The binder covers a stretch of an ACT domain-containing protein where strands lie between helices, a surface that mixes hydrophobic side chains with polar and charged ones.

The target sequence is: MEPPVIVEPGSPVRQFAVMLPNRAGALAALVKLLRTSAIEVLGLSVQDSRDATIARLILSDPDTAEHIFIEKGIPHTTCDVIVVALRESGPGLLQCLDHLMGAETNIDFAYSLMPGPEGRSMLAMHVEDYEFAVTVLQTSGFKLMYQEDLSR

The starting design, a 66-residue minibinder, is: MRVKLVREAKDYDVYLINEGNIVLITGFSKKGELLFIIDLNEGKKEEDVTEEEIEKFLNVWKLMQQ

Predicted structure:
């Protein structure tokens, strides 16, 4: 009996949600802190309210970033997000959303990342059932990106 | 799913994509390259999109490029 060839999925992309004071320059200071520490900001989405700013971040080195956030007392949380590489930006985006809707998978939030090494647009999405959504997208032929792909 | 052109600018176009559960504000270059994707905050509708929101997210995109 030949053992099955198991293709291990990579680590889910880790997103940080950082609580910032609602003050001019707070976001730029956060980005500068990360870059000074040799951490690339690959994706950034900002949710402003009257009282607070939440910065959603996808980073090249999440372990180092988390250490810095803890050391400096920067309030944050983490979650896993799905990242897909889009072959054709417009049509690929619509097809991706349509497949998830057809599978009854709700998207809690979504935002773009910087293009990958081959210049493809990338979309980050948060869903409640990560493994199911990954399966839907892989079965439909989308290229999933994992943390190891982004940390190069 | 509904797709609606909501802004034409010199170098890009902005679309709203309504998936029923999420409304996305998307910017594409004139060549079709994705510039940004922004979801609406909970409780906002597609007609609530403002120029100020678009500019805020373009500034985010510029920070990523630096």
């Amino acid at each position: 009996m030949e053992p099955p060839v198991i293709v291990e999925p990579g680590s889910p992309v880790r997103q940080f949600a950082v609580m910032l004071p609602n003050r001019a320059g707070a976001l730029a200071a956060l980005v500068k802190l990360l870059r000074t520490s040799a951490i690339e900001v690959l994706g950034l989405s900002v949710q402003d309210s009257r009282d607070a700013t939440i910065a959603r971040l996808i980073l090249s080195d999440p372990d180092t970033a988390e250490h810095i956030f803890i050391e400096k007392g920067i309030p944050h949380t983490t979650c896993d997000v799905i990242v897909v590489a889009l072959r054709e930006s417009g049509p690929g985006l619509l097809q991706c959303l349509d497949h998830l809707m057809g599978a009854e998978t709700n998207i809690d939030f979504a935002y773009s990342l910087m293009p990958g090494p081959e210049g493809r647009s990338m979309l980050a999405m948060h869903v409640e059932d990560y493994e199911f959504a990954v399966t839907v997208l892989q079965t439909s032929g989308f290229k999933l990106m994992y943390q190891e792909d982004l940390s190069r | 799913m509904r797709v609606k052109l909501v802004r034409e600018a010199k170098d890009y176009d902005v679309y709203l994509i309504n998936e029923g559960n999420i409304v996305l504000i998307t910017g594409f270059s004139k060549k079709g390259e994705l510039l940004f994707i922004i979801d609406l905050n909970e409780g906002k509708k597609e007609e609530d999109v403002t120029e100020e929101e678009i500019e805020k997210f373009l500034n985010v995109w510029k920070l990523m490029q630096q």

Structures and binding effects alike come from computer modelling, and none has been measured. Each round makes one swap in the binder and compares the result with the parent sequence, the best design up to that point.

Could L34W cost the binder some of its grip on the target? Yes, the predicted grip loosens. Binder L34 sits in a loop and rests against target S121. With tryptophan there, the complex cannot be placed reliably, so there are no new contacts to read. The large ring may simply not fit, and leucine stays.

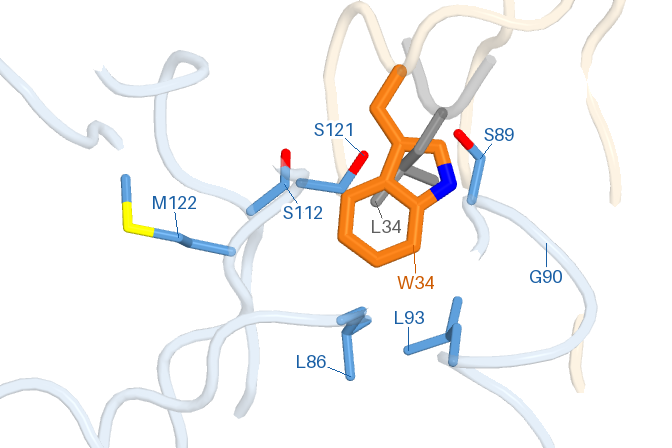
L34W is shown near target S89, L93 and S121, with the old side chain gray, the new one orange and target residues blue. Only one of the repeated predictions is pictured each time, with dashes for its possible hydrogen bonds; the text goes by what most predictions agree on, which may be fewer bonds.

Does the I38M variant show enhanced affinity over the parent sequence? Yes, predicted affinity is greatly enhanced. On the binder's fourth strand, isoleucine only grazes target A110, and methionine only grazes A110 and Y111. The gains appear next door, where binder D39 hydrogen-bonds to target S45, the L40 backbone to target Q47, and N41 to the backbone of target D48. A flexible, unbranched side chain may let this segment settle against the target. I38M is carried forward.

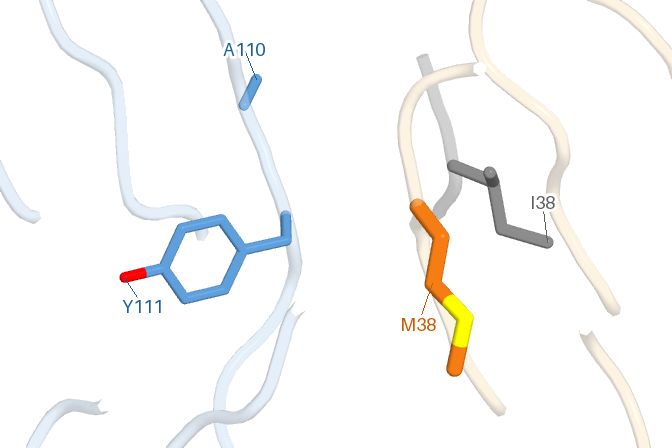
I38M is shown beside target A110 and Y111.

What's the binding verdict on L34S? Unfavorable: weaker binding is predicted. In the current parent sequence, L34 leans on target S89 and hydrogen-bonds to it through its backbone, whereas serine merely brushes target S121. Binder N21 also loses its hydrogen bond to target N106, and binder I37 its contact with target Y111. Serine is probably too small or polar to seat this loop, so the swap is dropped.

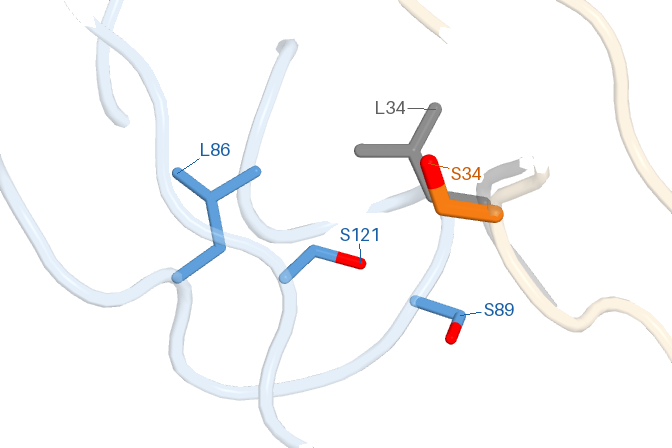
L34S is shown with target L86, S89 and S121.

Does E19L strengthen how the binder holds onto the target? Yes, it strengthens the modelled binding. Both side chains reach from a binder loop to target L97 and M101. Leucine plausibly suits that greasy patch better, and it removes a negative charge that lies near target D98 in the starting design. Binder I17 meanwhile shifts from target L94 to L97. E19L joins the parent sequence.

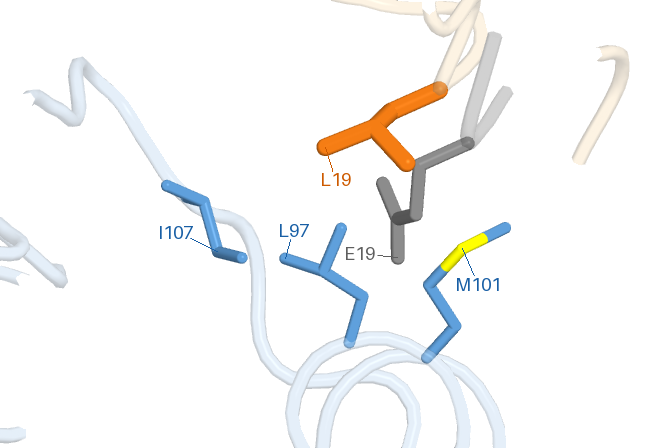
E19L is shown with target L97, M101 and I107.

Could L24W cost the binder some of its grip? Yes, the computed grip loosens sharply. Binder L24, on the third strand, makes only glancing contact with target L97 and A110, and the tryptophan variant yields no trustworthy arrangement of the complex. One reading is that light contact does not mean spare room for a bulky ring. Leucine remains.

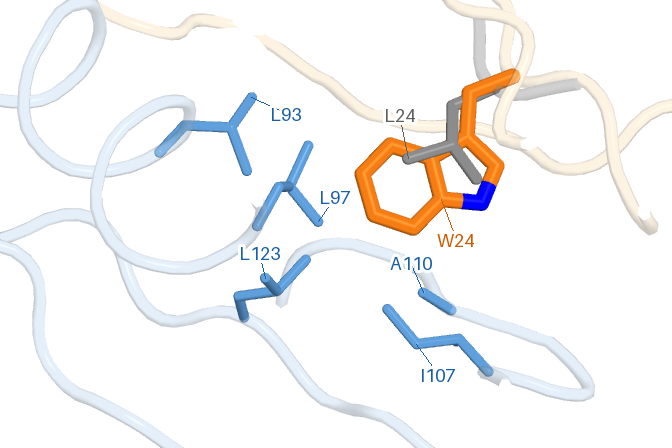
L24W is shown among target L93, L97, I107, A110 and L123.

Does the L63Q variant show enhanced affinity over the parent sequence? No, predicted affinity is much diminished. From the binder's helix, L63 nestles against target L27, A28 and V31, while its backbone hydrogen-bonds to target R35. Glutamine keeps no lasting contact, and binder M64 loses its own backbone bond to R35. A polar amide seems a poor match for this nonpolar helix face, and the swap is set aside.

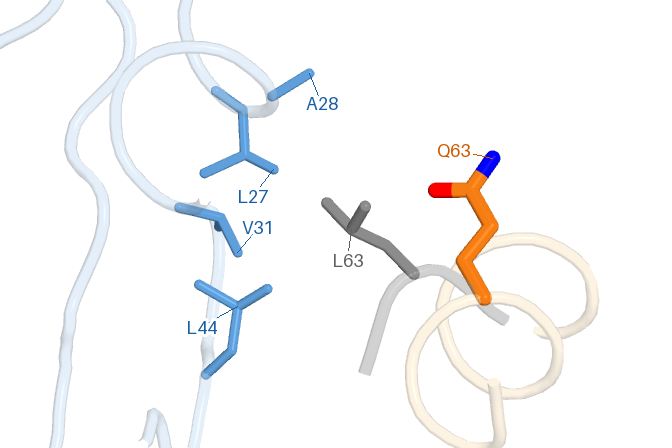
L63Q is shown with target L27, A28, V31 and L44.

What's the binding verdict on D39P? Indifferent: no real change is predicted. Binder D39, on the fourth strand, hydrogen-bonds to target S45 and Q47, forms a salt bridge with R56, touches F109 and pairs backbones with A110. Proline only rests against Q47. New contacts, from binder F28 to target S89 and L93 and from binder M38 to target S45, may offset the losses. The parent sequence keeps aspartate.

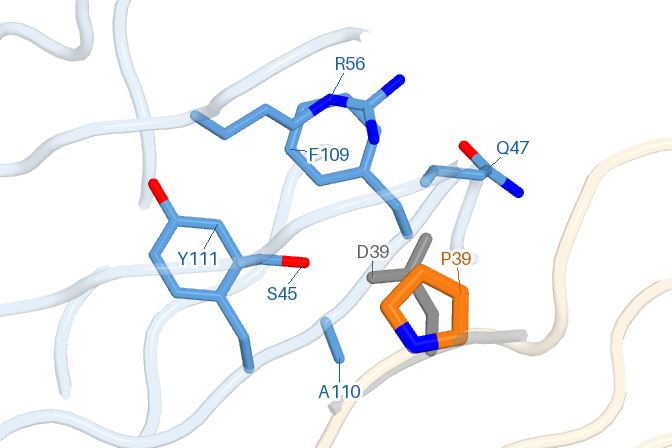
D39P is shown with target S45, Q47, R56, F109 and A110.

Does Q65A strengthen the binder's hold? No, modelled binding stays roughly where it was. At the end of the binder's helix, glutamine only skims target R35, and alanine only skims target M114. Neither side chain appears to contribute much, and the parent sequence is unchanged by this round.

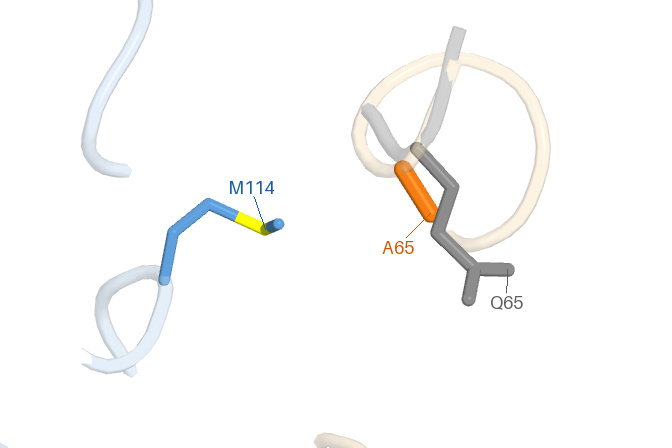
Q65A is shown beside target M114.

Could L63Y cost the binder some of its grip? Yes, the grip is expected to loosen. Tyrosine keeps leucine's contacts with target A28 and V31 but loses L27, and the backbones of binder residues 63 and 64 both let go of target R35. The ring seems to supply some of the needed nonpolar surface, though in a less suitable shape. Leucine stays.

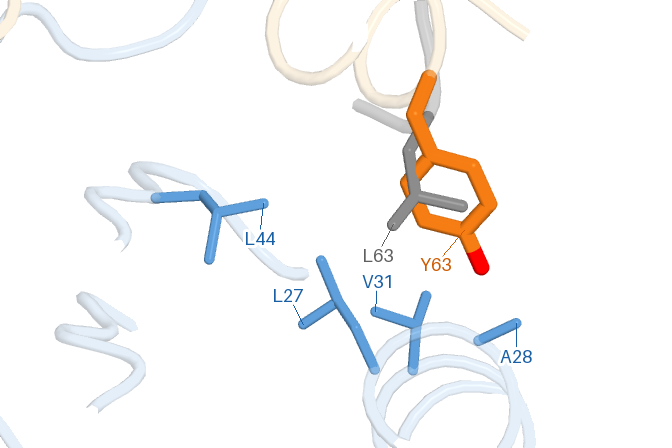
L63Y is shown with target L27, A28, V31 and L44.

Does the I37H variant show enhanced affinity over the parent sequence? No, computed affinity is greatly diminished. Binder I37, on the fourth strand, lies against target L93, Y111, S112 and L123. Histidine keeps most of this, including the backbone bonds to S112, but loses L93, while binder D39 and L40 lose their hydrogen bonds to target Q47. Placing a polar ring among leucines probably costs more than its added hydrogen bond to S112 repays. The swap is not kept.

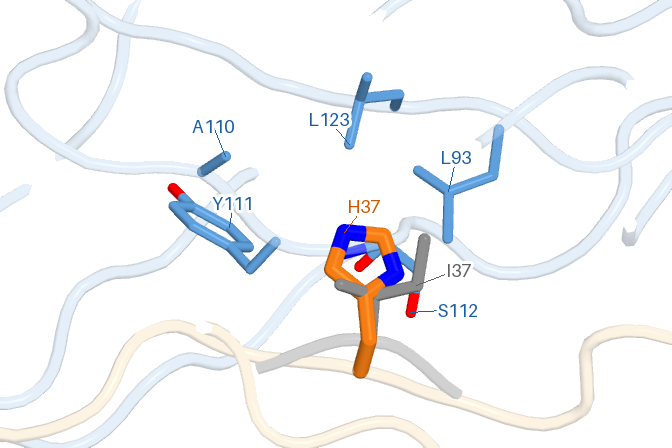
I37H is shown among target L93, A110, Y111, S112 and L123.

What's the binding verdict on G32Q? Unfavorable: the prediction is weaker binding. This binder loop glycine lies at the fringe of target S89 and G90, and glutamine does no more than graze S89. Farther off, binder D39 loses its hydrogen bond to target S45. The local contacts do not explain the result, though the loop may need glycine's backbone freedom. Glycine is retained.

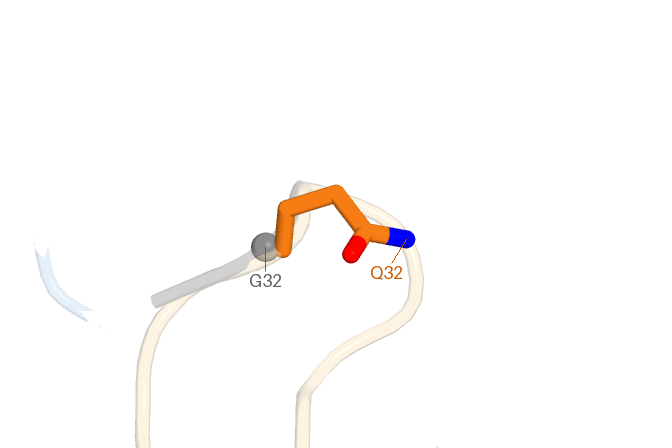
G32Q is shown with no target residue close enough to be drawn.

Does M38L strengthen how the binder holds onto the target? No, predicted binding gets far weaker. Methionine lightly touches target L44, A110 and Y111, whereas leucine settles against S45. In the following binder loop, L40 and E42 lose their backbone bonds to target Q47, and N41 no longer rests on target D48. As with isoleucine, branching here may disturb how that loop lies. Methionine stays.

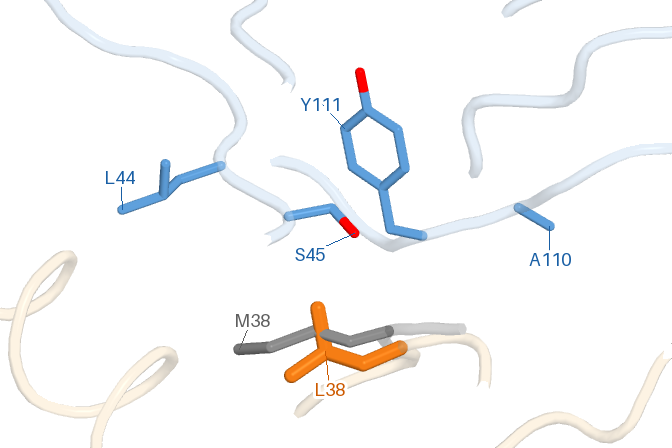
M38L is shown with target L44, S45, A110 and Y111.

Could L63D cost the binder some of its grip? Yes, the modelled grip loosens severely. Aspartate holds none of leucine's contacts with target L27, A28, V31 and R35. Along the same helix, binder V60 parts from target L44, and binder M64 from target G43. A charged group is costly to strip of water, which likely keeps it off this hydrophobic patch. The swap is discarded.

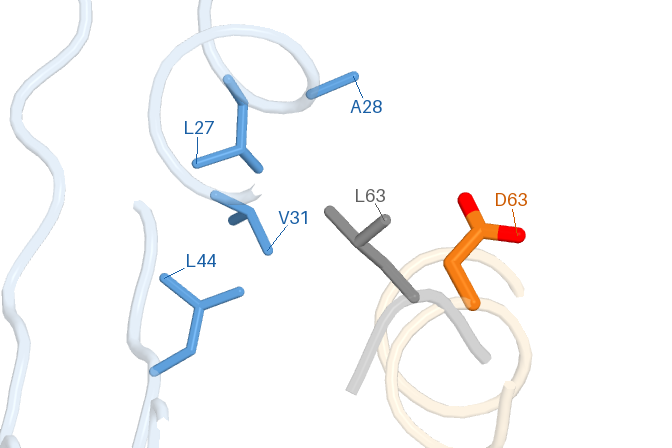
L63D is shown with target L27, A28, V31 and L44.

Does the I37L variant show enhanced affinity over the parent sequence? Yes, predicted affinity is enhanced. Leucine preserves the contacts with target L93, Y111 and L123 and the backbone bonds to S112, while its packing moves from S112 to A110. Binder F28 also gains target S89 and L93, and binder M64 gains target L42. Moving the branch point outward may improve the fit with no loss of hydrophobic character. I37L is carried forward.

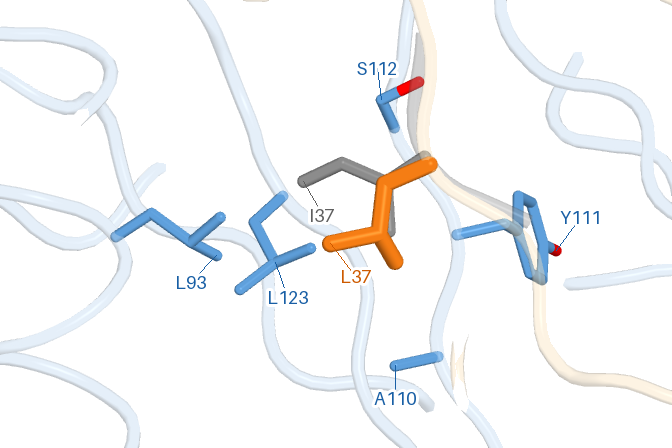
I37L is shown among target L93, A110, Y111, S112 and L123.

What's the binding verdict on L37F? Indifferent: computed binding hardly changes. Phenylalanine retains all of leucine's partners and also presses against target S112. Elsewhere contacts are traded, with binder L34 gaining target L93 and binder F28 losing target S89. The site appears to accept a nonpolar ring without rewarding the extra bulk, so leucine remains.

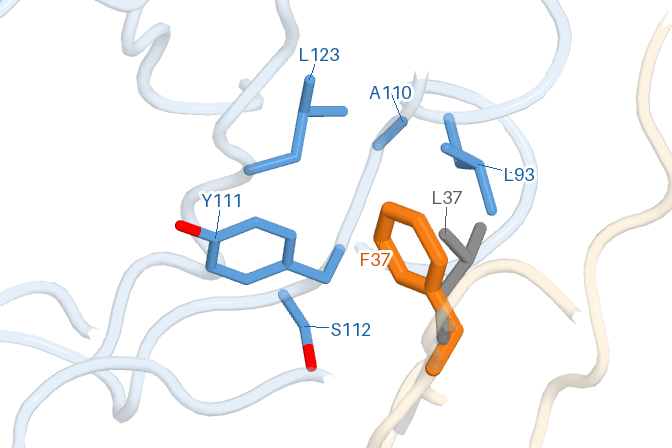
L37F is shown among target L93, A110, Y111, S112 and L123.

Does D39P strengthen the binder's hold now that the parent sequence carries L37? No, predicted binding stays about level. Aspartate's hydrogen bonds and its salt bridge to target R56 give way to faint contacts with target S45, V46, Q47, F109 and A110. Binder L24, L34 and M38 gain contacts with target A110, S112 and S45 respectively, which may compensate, or the polar bonds may add little over bonds to water. Aspartate is kept.

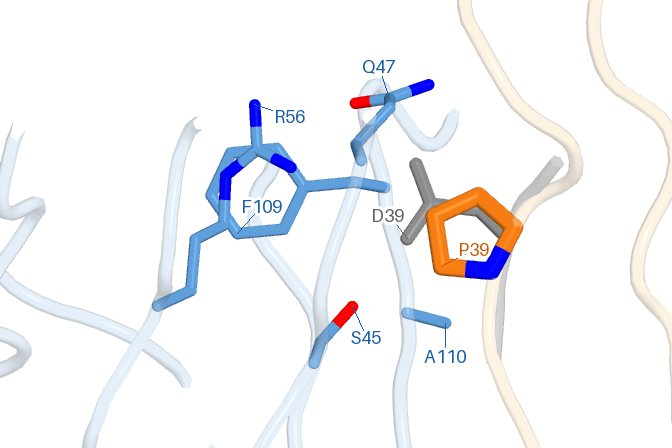
D39P is shown beside target S45, Q47, R56, F109 and A110.

The best design overall combines E19L, I37L and I38M, and is predicted to bind far better than the start.

Its sequence is: MRVKLVREAKDYDVYLINLGNIVLITGFSKKGELLFLMDLNEGKKEEDVTEEEIEKFLNVWKLMQQ

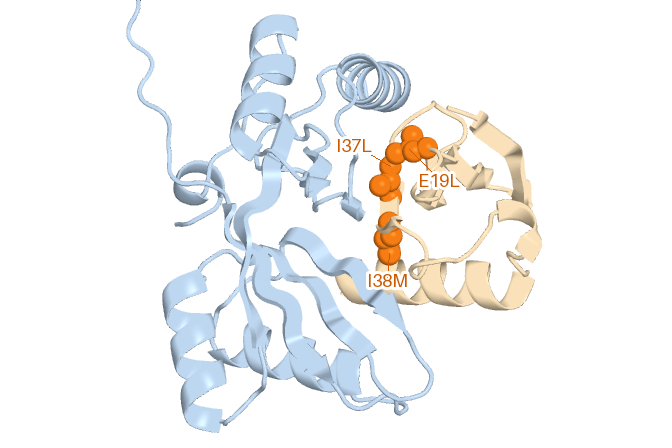
The whole final complex is shown with the target pale blue, the binder pale orange and the side chains that differ from the start as orange spheres.

What, then, does this target want from a binder? The predictions favor well-fitted hydrophobic side chains at the main anchors. At binder position 37, whose backbone pairs with target S112, they favor leucine or phenylalanine against target L93, A110, Y111 and L123, with isoleucine behind and histidine far behind. At binder position 63 they favor leucine against target L27, A28 and V31, where tyrosine does worse, and glutamine and aspartate much worse.

Around those anchors, the predictions favor leucine over glutamate at binder position 19, facing target L97. They favor methionine over isoleucine or leucine at position 38, apparently because it helps the next loop reach target Q47 and D48. Binder L24, G32 and L34 are best left alone, avoiding tryptophan at 24 or 34, serine at 34 and glutamine at 32. There is more latitude at binder position 65, which accepts alanine, and at position 39, where proline gives up a rich set of polar bonds at no clear cost in predicted binding.